Side-chain choices in a minibinder against shikimate kinase

The target is shikimate kinase from Paracidovorax citrulli.

Target sequence: MRGPQLSIHLIGLPGSGKSTVGRHLARRLGLPFIDSDHVIEQRIGGSIRGFFDREGEAAFRDLEEEVILELTEANVPPQVLATGGGVVIRPGNRTRLRERGTVVYLNASPEEIFRHIRHDQTRPLLQVGSPLDRLRELQRERDPLYREAAHFVISPERGKNVAALVQHIAMQLELAGIRPPSP

Starting minibinder: GREELMAEIKPYIIEAKELHRILKNEPLSDEERARLKKRLNEAIDEILDLMERAGASMAELRRRLGL

Backbone model:
Amino acid sequence: MRGPQLSIHLIGLPGSGKSTVGRHLARRLGLPFIDSDHVIEQRIGGSIRGFFDREGEAAFRDLEEEVILELTEANVPPQVLATGGGVVIRPGNRTRLRERGTVVYLNASPEEIFRHIRHDQTRPLLQVGSPLDRLRELQRERDPLYREAAHFVISPERGKNVAALVQHIAMQLELAGIRPPSP
Amino acid sequence: GREELMAEIKPYIIEAKELHRILKNEPLSDEERARLKKRLNEAIDEILDLMERAGASMAELRRRLGL
């Protein structure tokens, strides 16, 4: 059994549902769920935004790469791993995610992500400019990187719920011969 | 009927498995890879639609088609 093929790595824009889809997929597959941004925050003892503001992007990408390396080591049991929206910036991360598991790109549109974010009353819109324009810019920048890293590209459709999306992903994995161990 | 729906699933299963094999093992241009990934997603959607219409589970699909 090849361990890396059994781990599932979710990539995509911020707000694309990686954590929500990842938790449901992990439950369906009987695998643990890990969020790399959560691991990073535990390591620094604070928020990613705070670290980014103090130490800068390069320092954050170094830390992110270190965490991805740890979470994808050969002795790590199969898992569903949700990653940060910028994980694909460093080519080493793209390589490790592809080699050490199956990469699923959740290609949610900026418009769909923005609609979801607007319903989240706990998320302040304090940024200068439009969050939608920022999401569109990120997509233009990162979509080629997400596609390069991905084994599967999944485009959530408007109105489709998490369960339908998880079912689609599970069928893709099944037919690719990527099955978690039976309980 | 139900048996006709189940019979319709098999060609899509064969196609999806072949597309996975090609995508994994063969040298492809970026355009060819994107095109095959799109066909794969479409085949998966058809399988799921047919399963829903037939009232079939994944376990039944495995038994009948040798997955």

Every structure and binding outcome described here is a computed prediction, and none has been measured.

Binder Asp45, in helix 2, hydrogen-bonds to target His168 and lies near the like-charged target Glu157. Is p.Asp45Asn positive, negative or null for affinity? Strongly negative, the prediction says, so the starting design remains the template. The candidate cannot be placed reliably on the target. Asparagine keeps the size of aspartate and drops its charge, but there are no contacts to show why that matters here.

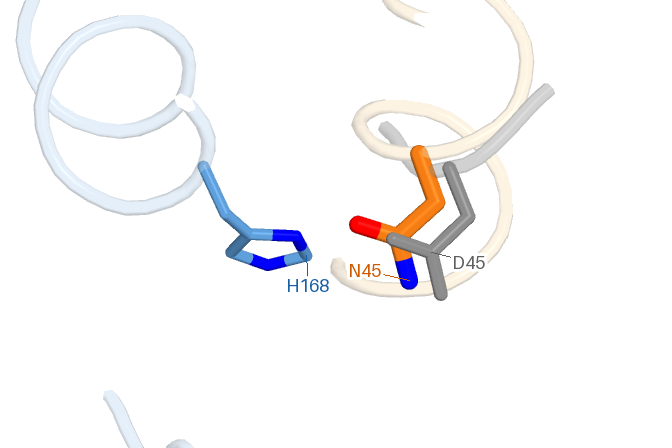
The p.Asp45Asn candidate laid onto the template's pose, with the old side chain gray, the new one orange and target His168 blue. In every panel, a dashed line is a polar contact in that particular model; the text counts only contacts that most of the models share.

Leu67, in the binder's terminal loop, rests against target Leu175. Does the p.Leu67Asp candidate bind less well than the template? Yes, it is predicted to bind far less well and is set aside. No dependable bound arrangement emerges. A likely reason is that a carboxylate, which prefers water, makes a poor partner for a hydrophobic leucine.

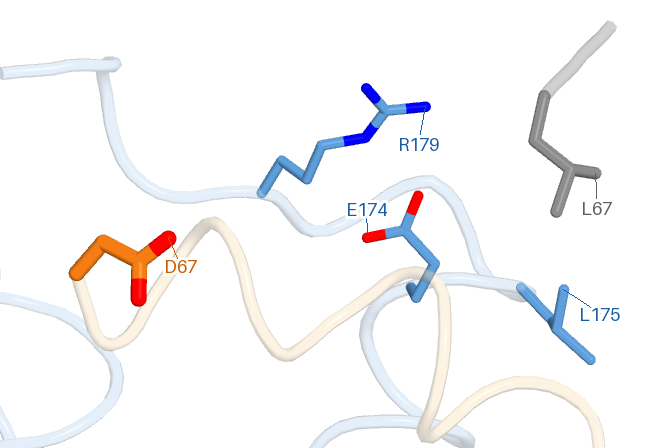
The p.Leu67Asp candidate laid onto the template's pose, with target Glu174, Leu175 and Arg179.

Binder Ala16, in helix 1, just grazes target Leu175. Is the p.Ala16Arg candidate a stronger binder than the template? No, it is modelled as much weaker, and alanine stays. The candidate's position on the target is uncertain. Plausibly, a long, charged side chain cannot fit where a methyl group meets the target helix.

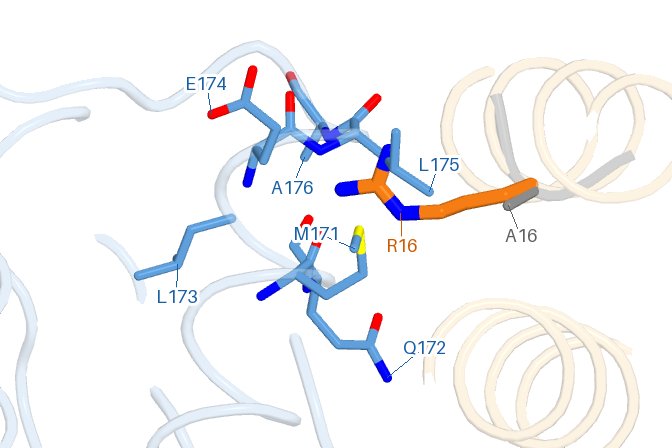
The p.Ala16Arg candidate laid onto the template's pose, with target residues Met171 through Ala176.

Ile44, in binder helix 2, sits against target His168, Met171 and Gln172. What happens to affinity when p.Ile44Val is introduced? Predicted affinity rises, and this candidate becomes the template. Valine keeps the same partners. Elsewhere, binder His20 gains a hydrogen bond to target Gln172, binder Leu67 reaches target Glu174, and binder Asp45 is no longer close to target Glu157. Being a carbon smaller, valine may let the helices settle together more comfortably.

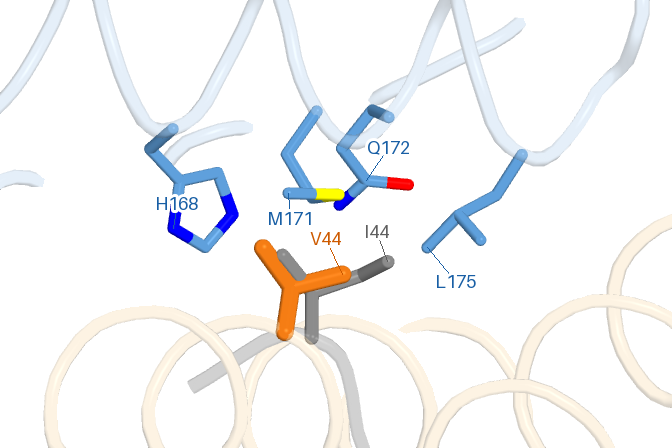
The p.Ile44Val site with target His168, Met171, Gln172 and Leu175.

Binder Lys37, in helix 2, hydrogen-bonds to the backbone of target Ala150. Would p.Lys37Gln be a step backward? No, it is a predicted step forward and joins the template. Glutamine gives up that bond and lies against Val153 in a target strand. Binder His20 loses its hydrogen bond to target Gln172, and binder Asp45 again approaches target Glu157. A shorter, neutral side chain may suit the strand, though these mixed changes do not fully explain the gain.

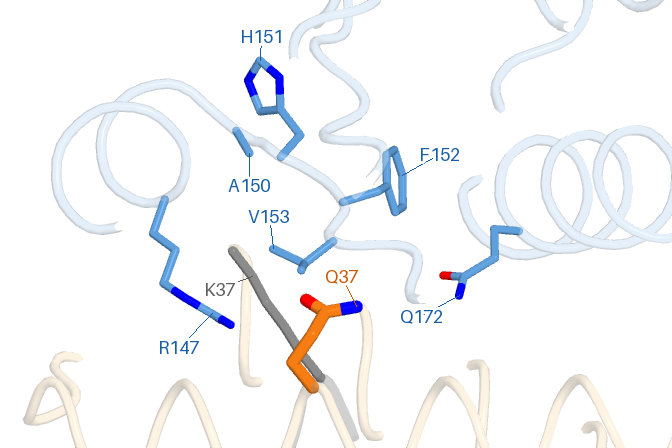
The p.Lys37Gln site with target Arg147, Ala150 through Val153, and Gln172.

Ile47, in binder helix 2, touches target Met171. What consequence does p.Ile47Tyr have for binding? Computed binding becomes far weaker, so isoleucine is kept. Tyrosine reaches both Met171 and Leu175 of the target, but binder Leu67 loses its hold on target Glu174 and Leu175. The bulky ring probably displaces the binder's tail, costing more than it adds.

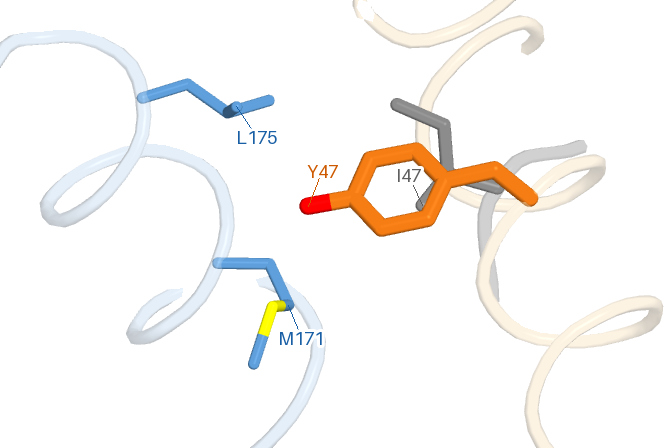
The p.Ile47Tyr site with target Met171 and Leu175.

Glu26 lies in a binder loop and has no lasting contact with the target. How does p.Glu26Ser rate for affinity: positive, negative or null? Null, by the prediction, and the template is unchanged. Serine does not engage the target either, so size and charge here presumably matter little to the interface.

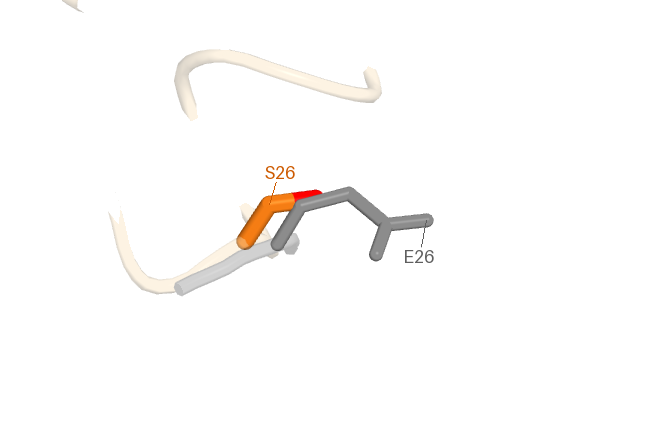
The p.Glu26Ser site, with no target residue near enough to draw.

In the present template, binder Asp45 forms a salt bridge with target Lys160, hydrogen-bonds to target His168 and lies near target Glu157. Does the p.Asp45Leu candidate bind less well? No, it is expected to bind about as well, and it is not adopted. Leucine leans on target Glu157 and His168, and binder Asn41 also meets that histidine. Packing and relief of charge repulsion may offset the lost polar bonds. The charge is thus dispensable in this template, leaving asparagine's poor result in the starting design unexplained.

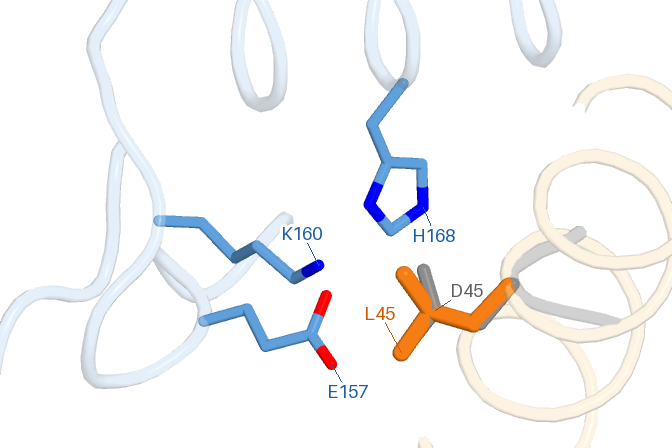
The p.Asp45Leu site with target Glu157, Lys160 and His168.

Binder His20, in helix 1, contacts target Phe152 and Ala176. Is the p.His20Met candidate a stronger binder than the template? No, it is modelled as roughly equivalent, and histidine stays. Methionine lies along target Gln172, Leu175 and Ala176. Binder Asn41 gains contact with target His168, while binder Leu67 leaves target Glu174. This looks like an even trade of one set of contacts for another.

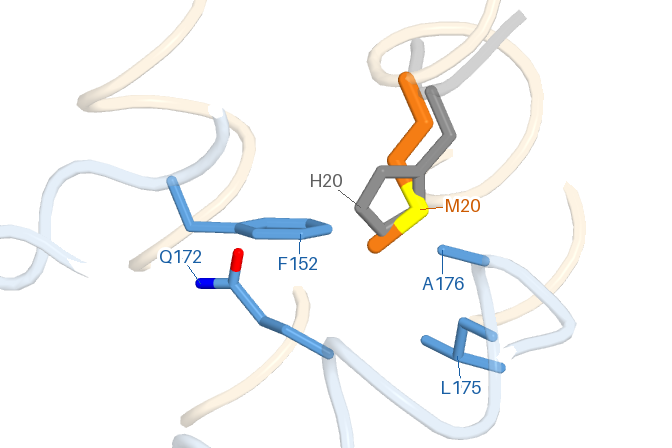
The p.His20Met site with target Phe152, Gln172, Leu175 and Ala176.

Lys24, in binder helix 1, has no consistent partner on the target. What happens to affinity with p.Lys24Arg? Computed affinity holds about steady, so the template keeps lysine. Arginine brushes target Ile178, and binder His20 picks up contact with target Gln172. Exchanging positive side chains at the rim probably buries too little surface to matter.

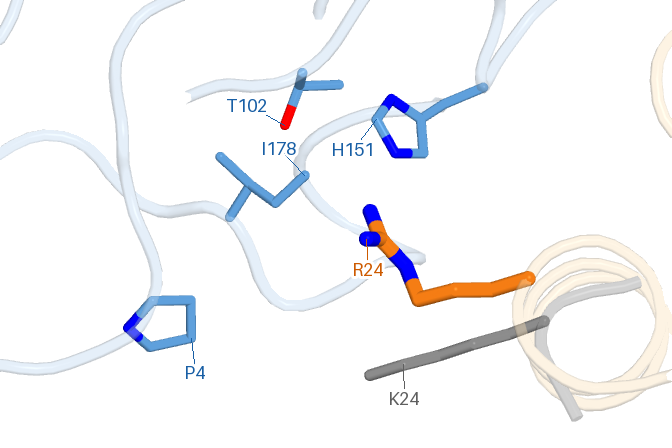
The p.Lys24Arg site with target Pro4, Thr102, His151 and Ile178.

Binder Leu40, in helix 2, lies against target Gln172. Would p.Leu40Arg set the binder back? No, predicted binding improves, and the mutation is carried forward. Arginine hydrogen-bonds to target Gln172 and the backbone of target His151, and it presses against target Phe152, which binder His20 no longer touches. The likely advantage is that arginine offers both a long stem for packing and a tip that donates hydrogen bonds, allowing it to link the target's strand region and helix.

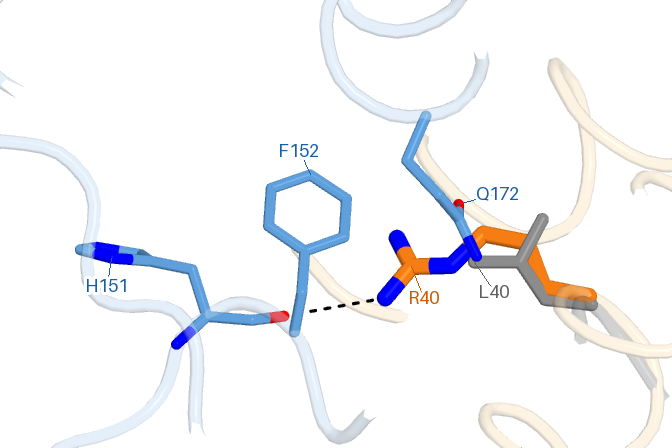
The p.Leu40Arg site with target His151, Phe152 and Gln172.

Gln37, in binder helix 2, touches target Val153. What does p.Gln37Phe do to binding? Very little: modelled binding is essentially unchanged, and glutamine remains. The ring spreads over target His151, Phe152 and Val153, and binder Arg33 gains a hydrogen bond to the backbone of target Ala150. The contacts do not reveal why this broader footprint brings no benefit.

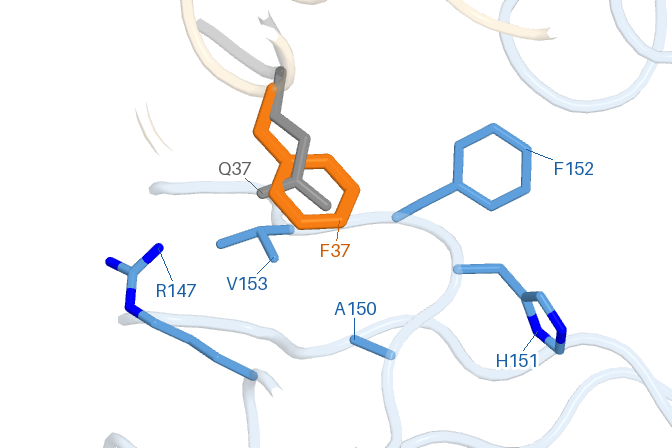
The p.Gln37Phe site with target Arg147 and Ala150 through Val153.

Binder Leu48, in helix 2, nestles among target Gln167, His168 and Met171. Should p.Leu48Phe be rated positive, negative or null for affinity? Negative, according to the prediction, so leucine is retained. Phenylalanine has the same partners, but binder Ile47 and Met51 lose target Met171, and binder Met58 loses target Glu174. Binder Arg40 and Arg62 add packing against target Gln172 and Glu174 respectively, while Arg62 also nears the like-charged target Arg28. The larger ring may prop its neighbors away from the target methionine.

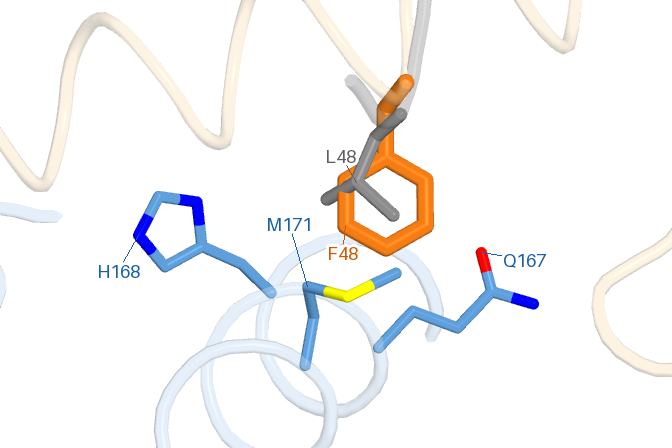
The p.Leu48Phe site with target Gln167, His168 and Met171.

Ile13, in binder helix 1, meets target Leu175. Does the p.Ile13Val candidate bind less well than the template? No, about equally in the prediction, and the template stands. Valine still reaches that leucine, while binder Leu61 and Arg62 settle against target Met171 and Glu174 respectively. Either branched hydrophobic side chain seems sufficient here.

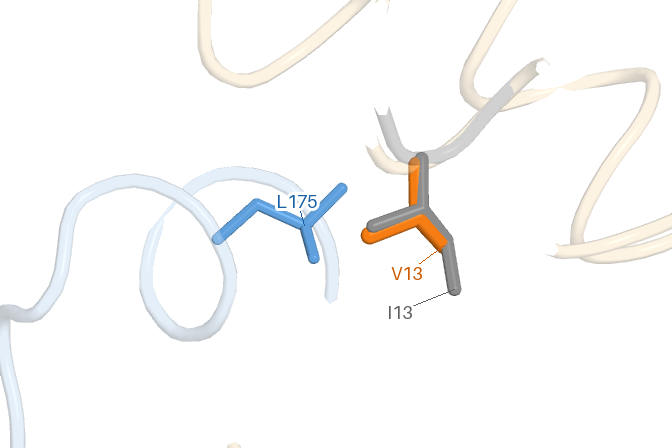
The p.Ile13Val site with target Leu175.

Binder Arg62, in helix 3, forms a salt bridge with target Glu174 but is also near the positive target Arg179. Does p.Arg62Val make a stronger binder? No, the two are computed to be about equivalent, and arginine stays. Valine simply rests against target Glu174. Losing an attraction and a repulsion together may leave little net change.

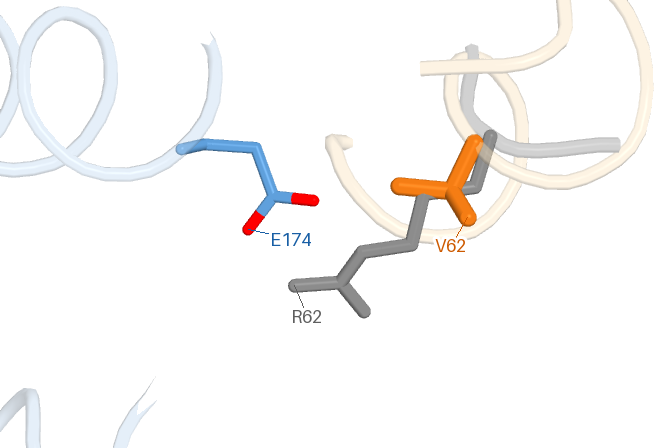
The p.Arg62Val site with target Glu174.

Met58, in binder helix 3, contacts target Met171 and Glu174. How does affinity respond to p.Met58Phe? It is predicted to stay about level, and the mutation is not kept. The ring leaves target Glu174 and touches target Arg28, Gln167, Ala170 and Met171. Binder Arg62 adds packing against target Glu174, as does binder Leu67 against target Met171. There appears to be room for a ring, but no clear reward for filling it.

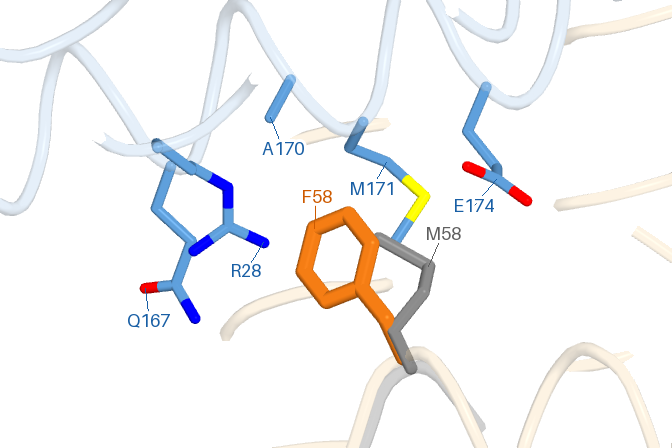
The p.Met58Phe site with target Arg28, Gln167, Ala170, Met171 and Glu174.

Binder His20, in helix 1, now rests only against target Ala176. Would p.His20Asn be a step backward? No, in the model it is more like standing still, and the template is retained. Asparagine keeps that contact and hydrogen-bonds to the backbone of target Leu175, while binder Gln37 loses touch with target Val153. Together with the methionine result, this suggests a position that accepts quite different chemistries.

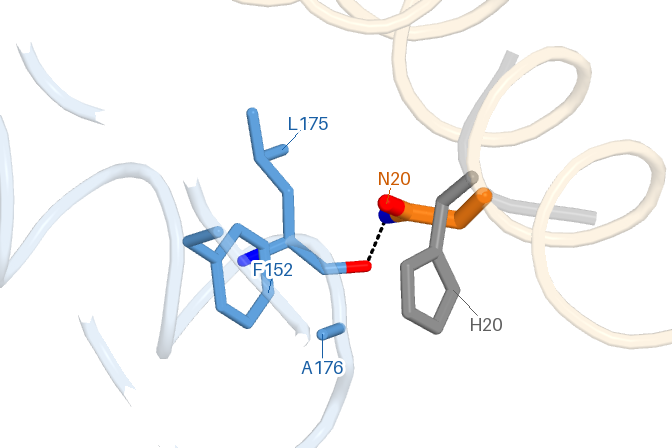
The p.His20Asn site with target Phe152, Leu175 and Ala176.

Binder Met58 still spans target Met171 and Glu174 from helix 3. What consequence does p.Met58Leu have for binding? Essentially none is predicted, so methionine remains. Leucine keeps only the contact with target Glu174. Since methionine, phenylalanine and leucine fare alike, the exact shape of this hydrophobic side chain probably matters little.

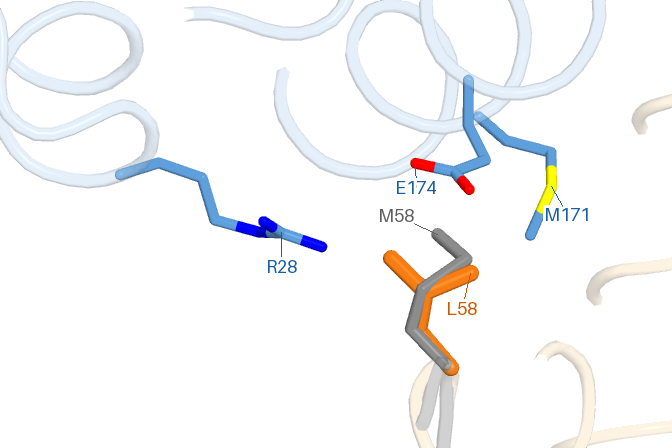
The p.Met58Leu site with target Arg28, Met171 and Glu174.

The best design in the series carries p.Lys37Gln, p.Leu40Arg and p.Ile44Val, all in helix 2. It is predicted to bind far better than the starting design, and its interface is modelled with confidence.

Final sequence: GREELMAEIKPYIIEAKELHRILKNEPLSDEERARLQKRRNEAVDEILDLMERAGASMAELRRRLGL

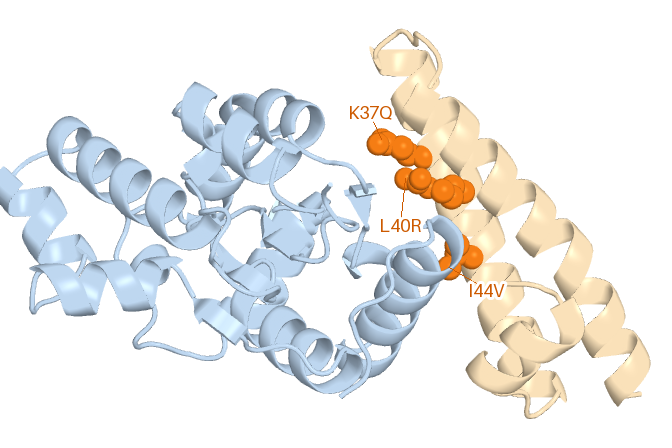
The whole final complex, with the target pale blue, the binder pale orange and the side chains that differ from the start as orange spheres.

The predictions favor a binder that covers the target helix from Gln167 to Ala176 and also hydrogen-bonds to the backbone at target His151 and Val153. Binder helix 2 carries most of this interface. In its polar part, glutamine is preferred to lysine at position 37, with phenylalanine doing about as well as glutamine, and arginine is preferred to leucine at 40. Binder Asn41, which is never varied, hydrogen-bonds to target Gln172 and the backbone of target Val153.

Around target Met171 and Leu175, the predictions favor modestly sized hydrophobic side chains on the binder: valine at 44, isoleucine at 47, leucine at 48 and 67, alanine at 16, and isoleucine or valine at 13. Binder positions 20, 24, 26, 58 and 62 tolerate the replacements tried without gaining from them, and position 45 accepts aspartate or leucine.

The predictions disfavor aromatic rings at binder positions 47 and 48, arginine at 16, aspartate at 67 and, at least in the starting design, asparagine at 45. Extra contacts alone do not ensure better predicted binding, especially when a larger side chain costs its neighbors their hold on target Met171 or Leu175.